Side-chain substitutions in a nanobody against a DUF982 protein

Target, a DUF982 domain-containing protein from Ciceribacter (possibly one domain of it): MEDHMNELHITWCKPVIIRLPSGLTRRFDGPYEAKDFLENEWPLRRGRHRDNASRQCEAALKRIGSAEIAREAFIAAAIEADCYDTGEIAAAA

Starting nanobody: EVQLVESGGGLVQTGDSLRLSCAASGSTYIINQMAWFRQAPGKQRELVARVSYSRRTKYADFAKVRFTISRDTAKQTVYLQMSSLRPEDTAVYYCAVKVRVEDYWGQGTQVTVSS

Predicted starting complex, target first:
Amino acid sequence: MEDHMNELHITWCKPVIIRLPSGLTRRFDGPYEAKDFLENEWPLRRGRHRDNASRQCEAALKRIGSAEIAREAFIAAAIEADCYDTGEIAAAA
Amino acid sequence: EVQLVESGGGLVQTGDSLRLSCAASGSTYIINQMAWFRQAPGKQRELVARVSYSRRTKYADFAKVRFTISRDTAKQTVYLQMSSLRPEDTAVYYCAVKVRVEDYWGQGTQVTVSS
């Protein structure tokens, strides 16, 4: 019980927002929710960055890896899946 | 510090083809998108085409049939193959990339299509 609650308390300094192919956005505050989503609901079946993100999130949850390294890995996985929506390149001001 | 080097512009005749290239260097992060924009004299800069990391593309209506965007992720290079060029395609063509939340722009390459 205590370990599970502690995993839920691991949070990133800044959340990661992704946009799914359906248009739905999803907010991730830490590696626990991110790992669950990567393993169970991720839009790509395979991906080098997906696999690395899952490993880094797990390492952060076990407290043998950095939560912020896991955040960066999750962003890379989201870019790989076309889910990291920071807007289009602006043509003009 | 991302730097973009464009090449392939020039003067061509109506009906000709031209291939633009843009090589990105200096990024330690994945390049989210690579794109081509153009600006004709007296007009606003407009999207020609963009391509995502996974190679999903979007084209402006005027480009859908005659232009093809592609990227080579290993070389961090984006291409624009332009076919059946018309005088209306005369513009400065700009390469642009998005890295995380930041946009980076090339200096532009002139394409001039004569009658």

The site includes target helix residues H49, E72, I75, A76, I79, E80, E88 and I89, and loop residues D82, Y84, D85 and T86, so it mixes hydrophobic and acidic surface. Numbering is sequential along each chain and follows no antibody scheme. All structures and binding effects here are computational predictions, with no experimental measurement behind them. Each round makes substitutions in the nanobody and is compared with the parent, the best design up to that point.

Round 1. D103, in CDR3, rests against target I89 and hydrogen-bonds to the backbone of target A90. What does D103→T do?

Prediction: Binding is essentially unchanged in the model, and the parent stays. Threonine loses the hydrogen bond and only grazes I89, while framework F37 gains contact with A90. The aspartate's bond seems dispensable here.

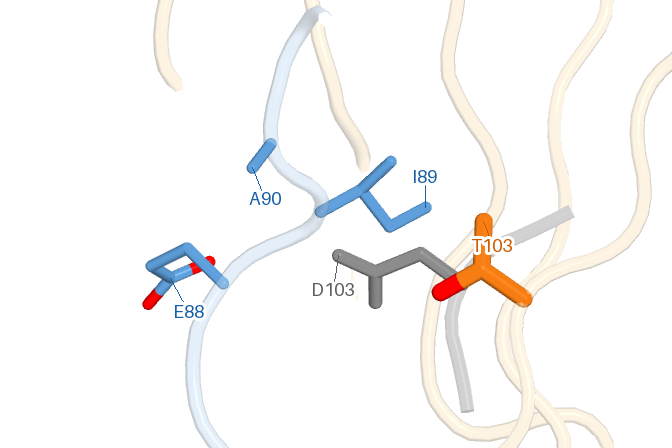
D103→T near target E88, I89 and A90, with the old side chain gray, the new one orange and target residues blue. Dashes in these pictures mark polar contacts in a single prediction; only those that persist from model to model count as bonds in the text.

Round 2. A35 in CDR1 just reaches target I89. In CDR2, R50 forms a salt bridge with target E88, and Y53 lies against target I79 and E80. What follows from A35→Y, R50→N and Y53→I together?

Prediction: The combination is predicted to impair binding severely and is dropped. No reliable bound arrangement emerges. Crowding at 35, the missing charge at 50 or the lost ring at 53 could each contribute, and their effects cannot be separated.

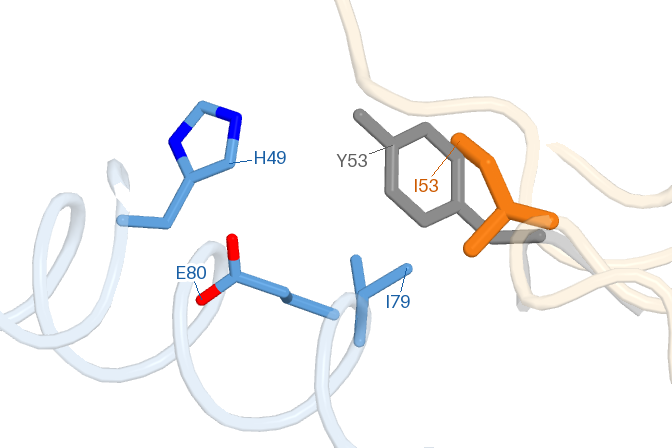
Y53→I near target H49, I79 and E80, with the variant overlaid on the parent's pose.

Round 3. What if D103, with its contacts to target I89 and A90, is trimmed by D103→A?

Prediction: Predicted binding stays about level, so the parent is kept. Alanine hardly meets I89, and the nanobody's K98 trades contact with target E88 for a hydrogen bond to the target G87 backbone. Small adjustments nearby may absorb the loss.

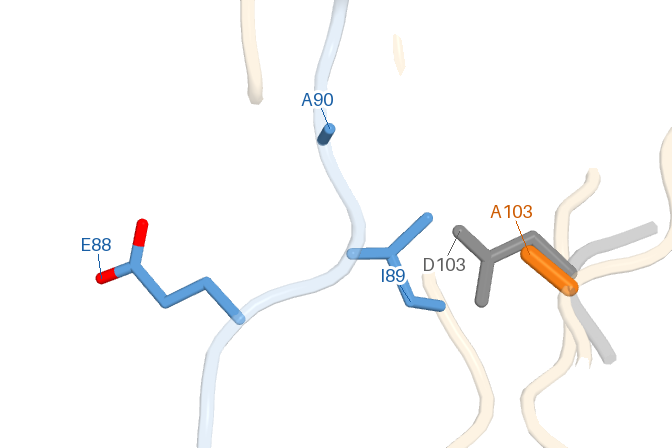
D103→A beside target E88, I89 and A90.

Round 4. A96, at the base of CDR3, touches target I89. How does A96→Y fare?

Prediction: Predicted binding is sharply reduced, and alanine stays. The variant has no dependable docking position. A methyl group already reaches I89, so there is probably no room for an aromatic ring.

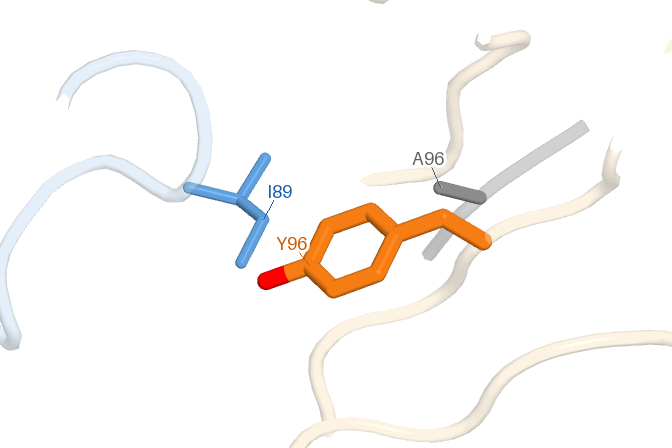
A96→Y beside target I89.

Round 5. K98 in CDR3 lies along target E88 and I89. What is the effect of K98→S?

Prediction: This substitution is predicted to impair binding greatly and is not kept. The model cannot place the nanobody with confidence. In this parent, lysine's long chain may supply packing that serine cannot replace.

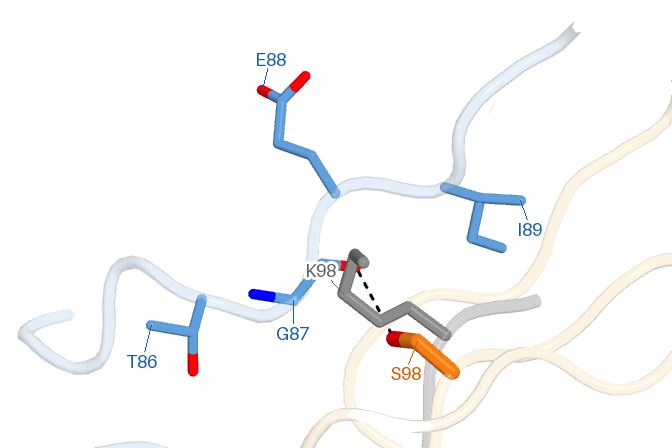
K98→S with target T86, G87, E88 and I89.

Round 6. D103 is a charged residue against hydrophobic target I89, with a hydrogen bond to the target A90 backbone. What does D103→I bring?

Prediction: No real change in binding is predicted, and the parent stands. Isoleucine keeps the I89 contact without the hydrogen bond. The nanobody's K58 reaches target E88, while its K98 leaves E88 for a salt bridge with target D85 and a bond to the G87 backbone. The gains and losses apparently cancel.

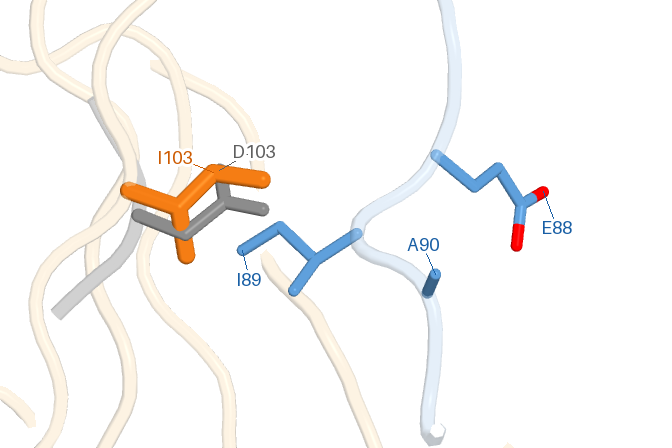
D103→I near target E88, I89 and A90.

Round 7. R100 in CDR3 forms a salt bridge with target E72, leans on target I75 and makes a backbone hydrogen bond to target T86. What happens with R100→M?

Prediction: R100→M is predicted to improve binding, and the variant becomes the parent. Methionine settles against target I75 and A76. In CDR1, Y29 now hydrogen-bonds to E72, N32 bonds to T86 and I30 reaches target E80, although Y53 loses target I79. A flexible, nonpolar side chain probably suits this hydrophobic helix face better than a charged one, especially as E72 finds another partner.

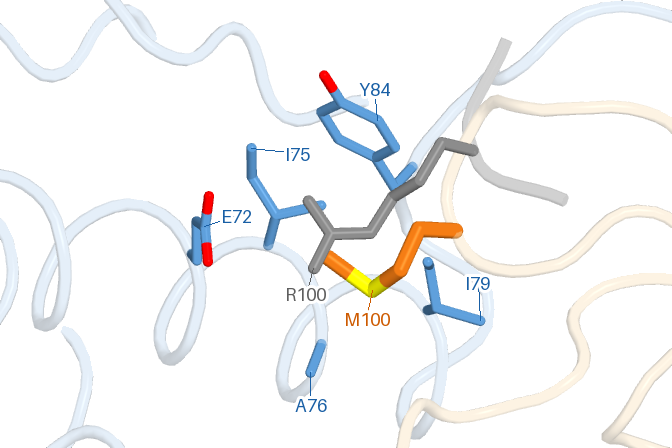
R100→M among target E72, I75, A76, I79 and Y84.

Round 8. In the M100 parent, D103 still touches target I89 and bonds to the target A90 backbone. What does D103→L do?

Prediction: Predicted binding is reduced, so aspartate remains. Leucine contacts I89, and the nanobody's Q33 and F37 gain contacts with I89 and A90 respectively. However, framework W105 loses I89, and K98 comes off target T86 while bonding to the G87 backbone. Leucine may disturb its neighbors in this setting, though the contacts give no clear explanation.

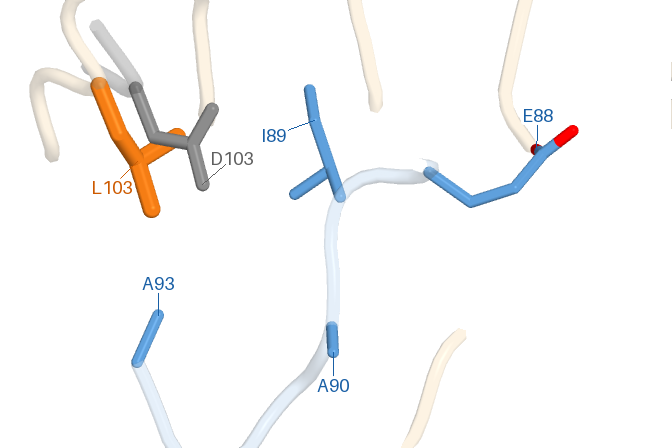
D103→L with target E88, I89, A90 and A93.

Round 9. M100 sits on target I75 and A76. What comes of M100→G?

Prediction: A large loss of binding is predicted, with no convincing complex, and methionine is retained. Arginine and methionine both reach I75, whereas glycine has no side chain to cover it and may also loosen CDR3.

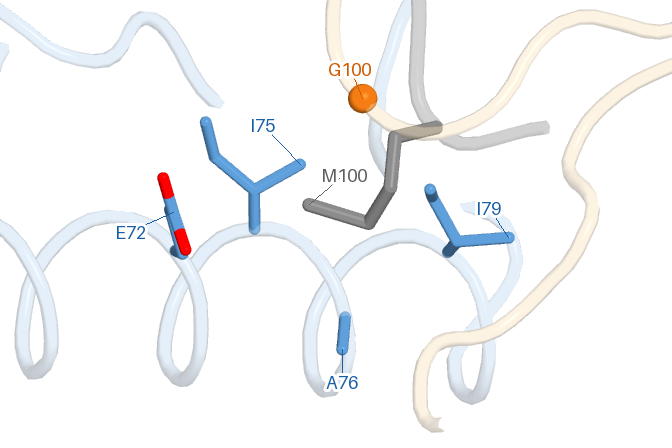
M100→G facing target E72, I75, A76 and I79.

Round 10. Q33 hydrogen-bonds to the target G87 backbone, and S54 to target D82. K98 runs along target T86 through I89 and bonds to the T86 backbone. How do Q33→N, S54→H and K98→Y fare together?

Prediction: Predicted binding falls steeply, and none is carried forward. The binding mode becomes uncertain. Asparagine may be too short to reach, or either ring too bulky, but no single substitution can be blamed.

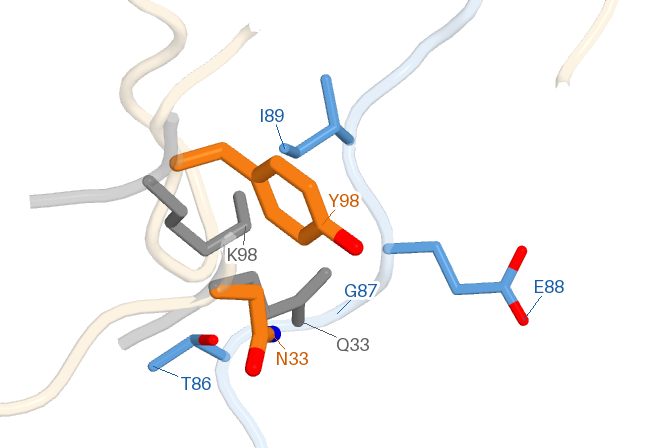
K98→Y and Q33→N near target T86, G87, E88 and I89, with the variant overlaid on the parent's pose.

Round 11. S54, in CDR2, both touches target D82 and hydrogen-bonds to it. What does removing its hydroxyl by S54→A do?

Prediction: Predicted binding is about the same, and the parent keeps serine. Alanine stays against D82 without the hydrogen bond, which suggests that the bond contributes little overall.

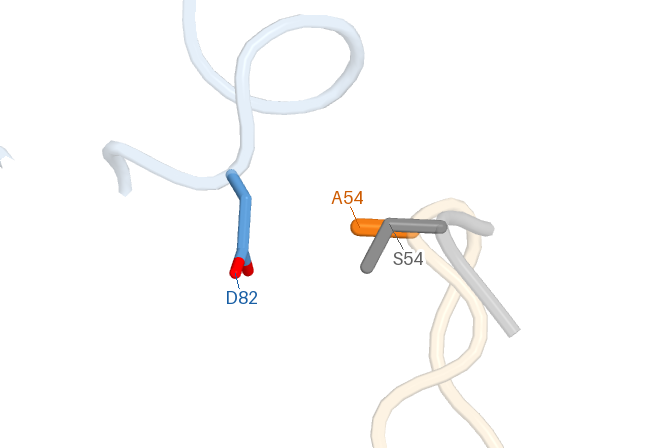
S54→A beside target D82.

Round 12. K98 follows target T86 through I89, M100 covers target I75 and A76, and D103 meets target I89 and A90. What is the result of K98→R, M100→G and D103→N?

Prediction: The set is predicted to impair binding badly and is discarded. No well-defined complex forms in the model. M100→G alone does similar damage in round 9, so it could suffice here, leaving the other substitutions unjudged.

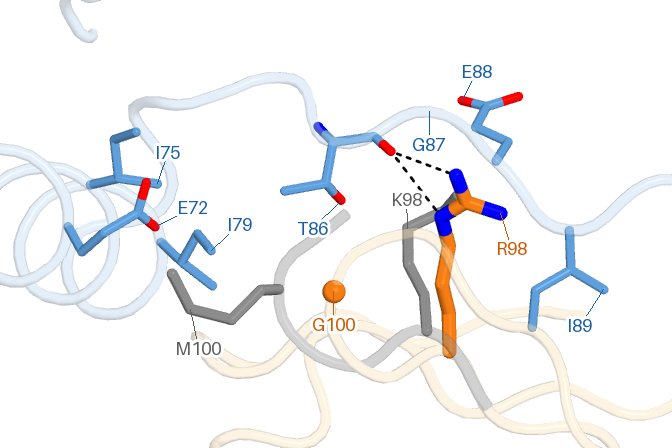
K98→R and M100→G with target E72, I75, I79, T86, G87, E88 and I89.

Round 13. R50 pairs with target E88, K98 lies along target T86 through I89, and D103 contacts target I89 and A90. What do R50→S, K98→S and D103→L do together?

Prediction: Predicted binding is improved, and all three pass into the new parent. The nanobody shifts on the target. S50 makes no lasting contact, S98 touches E88, and L103 lies against E88 and I89. The nanobody's N32 switches its hydrogen bond from target T86 to the Y84 backbone, Q33 trades its bond to target G87 for contact with I89, and F37 reaches target A92.

K98→S and D103→L are each unfavorable alone in earlier parents, so the benefit seems to depend on context. Shortening two long, basic side chains may permit a seating that suits leucine, but the credit belongs to the set.

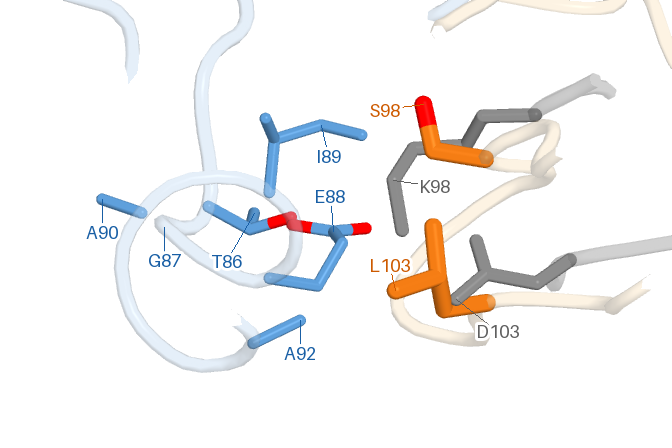
K98→S and D103→L with target T86, G87, E88, I89, A90 and A92.

Round 14. Q33, in CDR1, now rests on target I89. What is the effect of Q33→E?

Prediction: Predicted binding is much reduced, so glutamine stays. Glutamate keeps the I89 contact but brings a negative charge close to target D85, and the nanobody's V101 loses target T86. Since the two side chains have nearly the same shape, charge repulsion is the likely cause.

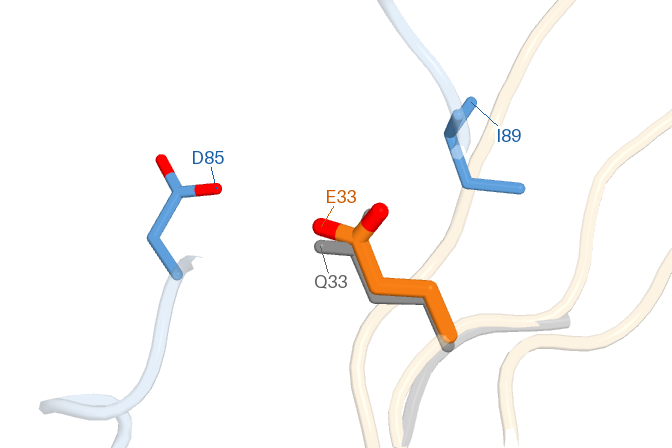
Q33→E near target D85 and I89.

Round 15. In the current parent, S54 hydrogen-bonds to target D82. What does S54→A do in this setting?

Prediction: It is predicted to improve binding, and A54 is carried forward. Alanine lies against D82, as it does in round 11, where the effect is neutral. The shifted pose may suit a methyl group better, but the contacts do not account for the difference.

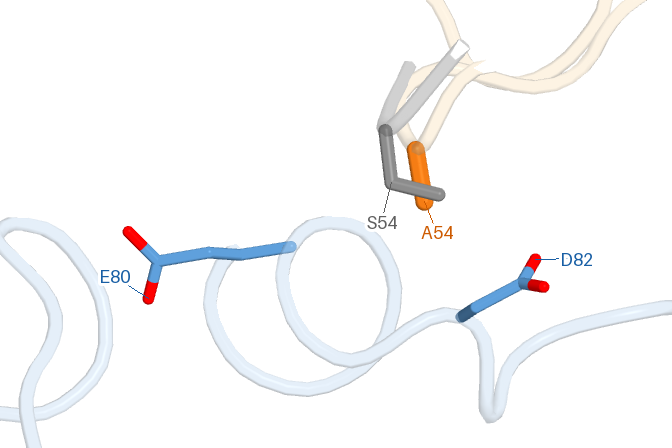
S54→A near target E80 and D82.

Round 16. S52, also in CDR2, hydrogen-bonds to target D82. What follows from S52→Y?

Prediction: A marked drop in binding is predicted, and serine is kept. Tyrosine instead touches and hydrogen-bonds to target D85, and the nanobody moves. Its L47, V101 and L103 lose target I89, T86 and E88 respectively. The large ring probably forces a seating that costs more than the new bond returns.

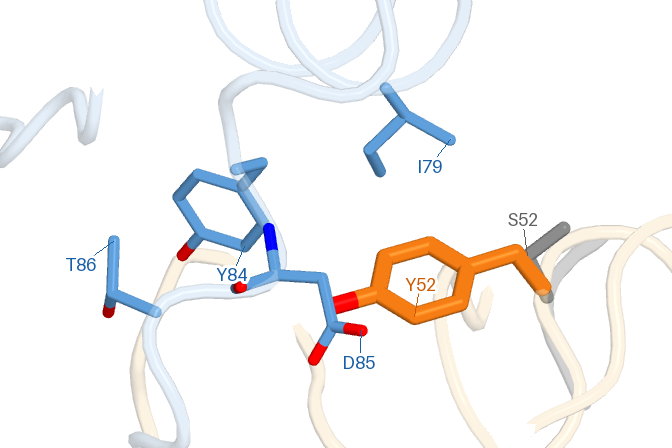
S52→Y with target I79, Y84, D85 and T86, the parent overlaid on the new pose.

Round 17. How does S52→D fare at the same hydrogen bond to target D82?

Prediction: Predicted binding is greatly reduced, with no credible placement, and the parent stands. Aspartate would normally be unable to donate that bond and would set one negative charge against another. Together with round 16, this suggests a need for a small, neutral donor.

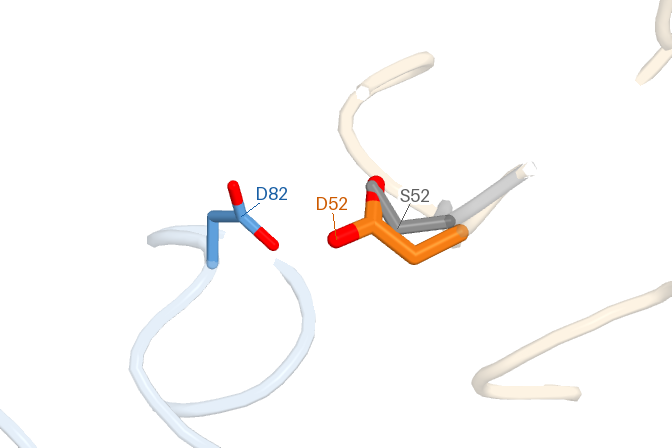
S52→D beside target D82, with the variant overlaid on the parent's pose.

Round 18. L103 now lies against target E88. What does restoring the starting residue by L103→D do?

Prediction: The reversal is predicted to impair binding heavily, so leucine stays. The pose shifts and aspartate touches target I89. The nanobody's K58 gains a salt bridge with E88, but F37 slips from target A92 and A93 to A91, and L47 loses I89. Leucine appears to support the seating adopted in round 13, although earlier parents do not benefit from it or from isoleucine.

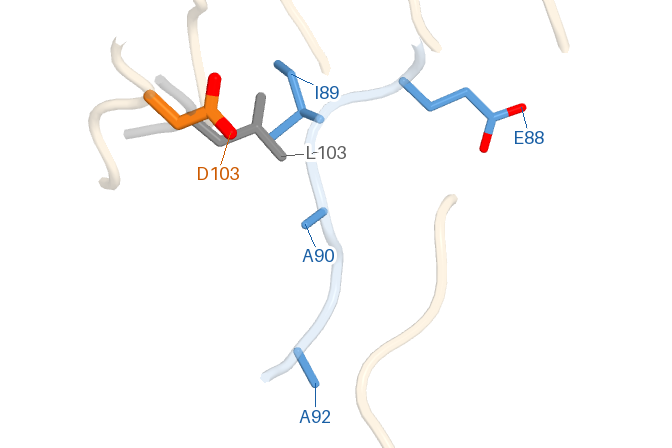
L103→D with target E88, I89, A90 and A92.

Round 19. Asparagine resembles aspartate but is uncharged. What happens to L103, on target E88, with L103→N?

Prediction: Predicted binding is again far weaker, and the parent is retained. Asparagine touches target I89 in a shifted pose. The nanobody's K58 pairs with E88, F37 leaves target A92 and A93 for A90 and A91, and Q33 loses I89. Charge alone therefore seems unable to explain round 18, and this parent probably needs leucine's nonpolar bulk.

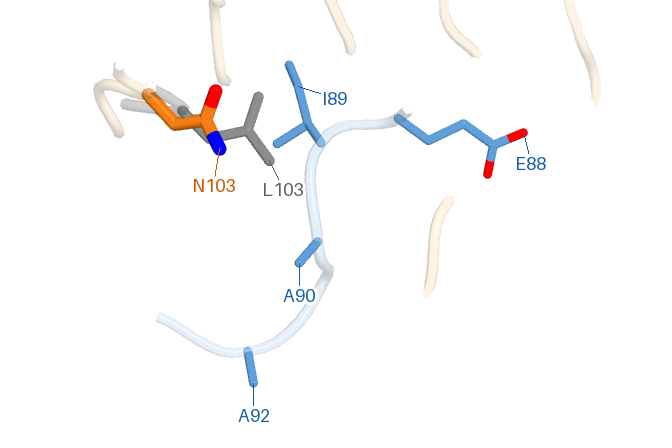
L103→N with target E88, I89, A90 and A92.

The best design overall comes from round 15 and carries R50→S, S54→A, K98→S, R100→M and D103→L. Its predicted binding is much improved over the start, and its modelled interface is moderately confident.

Final nanobody: EVQLVESGGGLVQTGDSLRLSCAASGSTYIINQMAWFRQAPGKQRELVASVSYARRTKYADFAKVRFTISRDTAKQTVYLQMSSLRPEDTAVYYCAVSVMVELYWGQGTQVTVSS

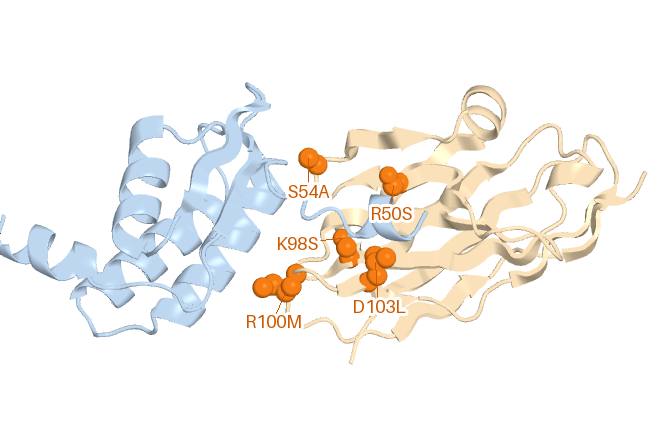
The final complex, with the target pale blue, the nanobody pale orange and the side chains that differ from the start as orange spheres.

The predictions favor a binder that covers two hydrophobic areas of this target. On the helix bearing target I75, A76 and I79, the nanobody uses I30, N32, Y53 and M100, with Y29 hydrogen-bonding to target E72. Position 100 does best with methionine among the residues tried. Around target I89 and A92, the nanobody uses Q33 and framework F37, L47 and W105, while leucine at 103 lies on target E88. That leucine is favored in the company of serines at 50 and 98, so these are best treated as a set.

At target D82, the predictions favor a small hydrogen-bond donor at nanobody position 52 and alanine at 54, with R56 supplying a salt bridge. They disfavor acidic side chains at 33 and 52, near target D85 and D82, along with tyrosine at 52 or 96, glycine at 100, and aspartate or asparagine at 103 in the final setting. Although the site is acidic, the favored design gives up salt bridges to target E72 and E88, which suggests that close fit matters more here than pairing every charge.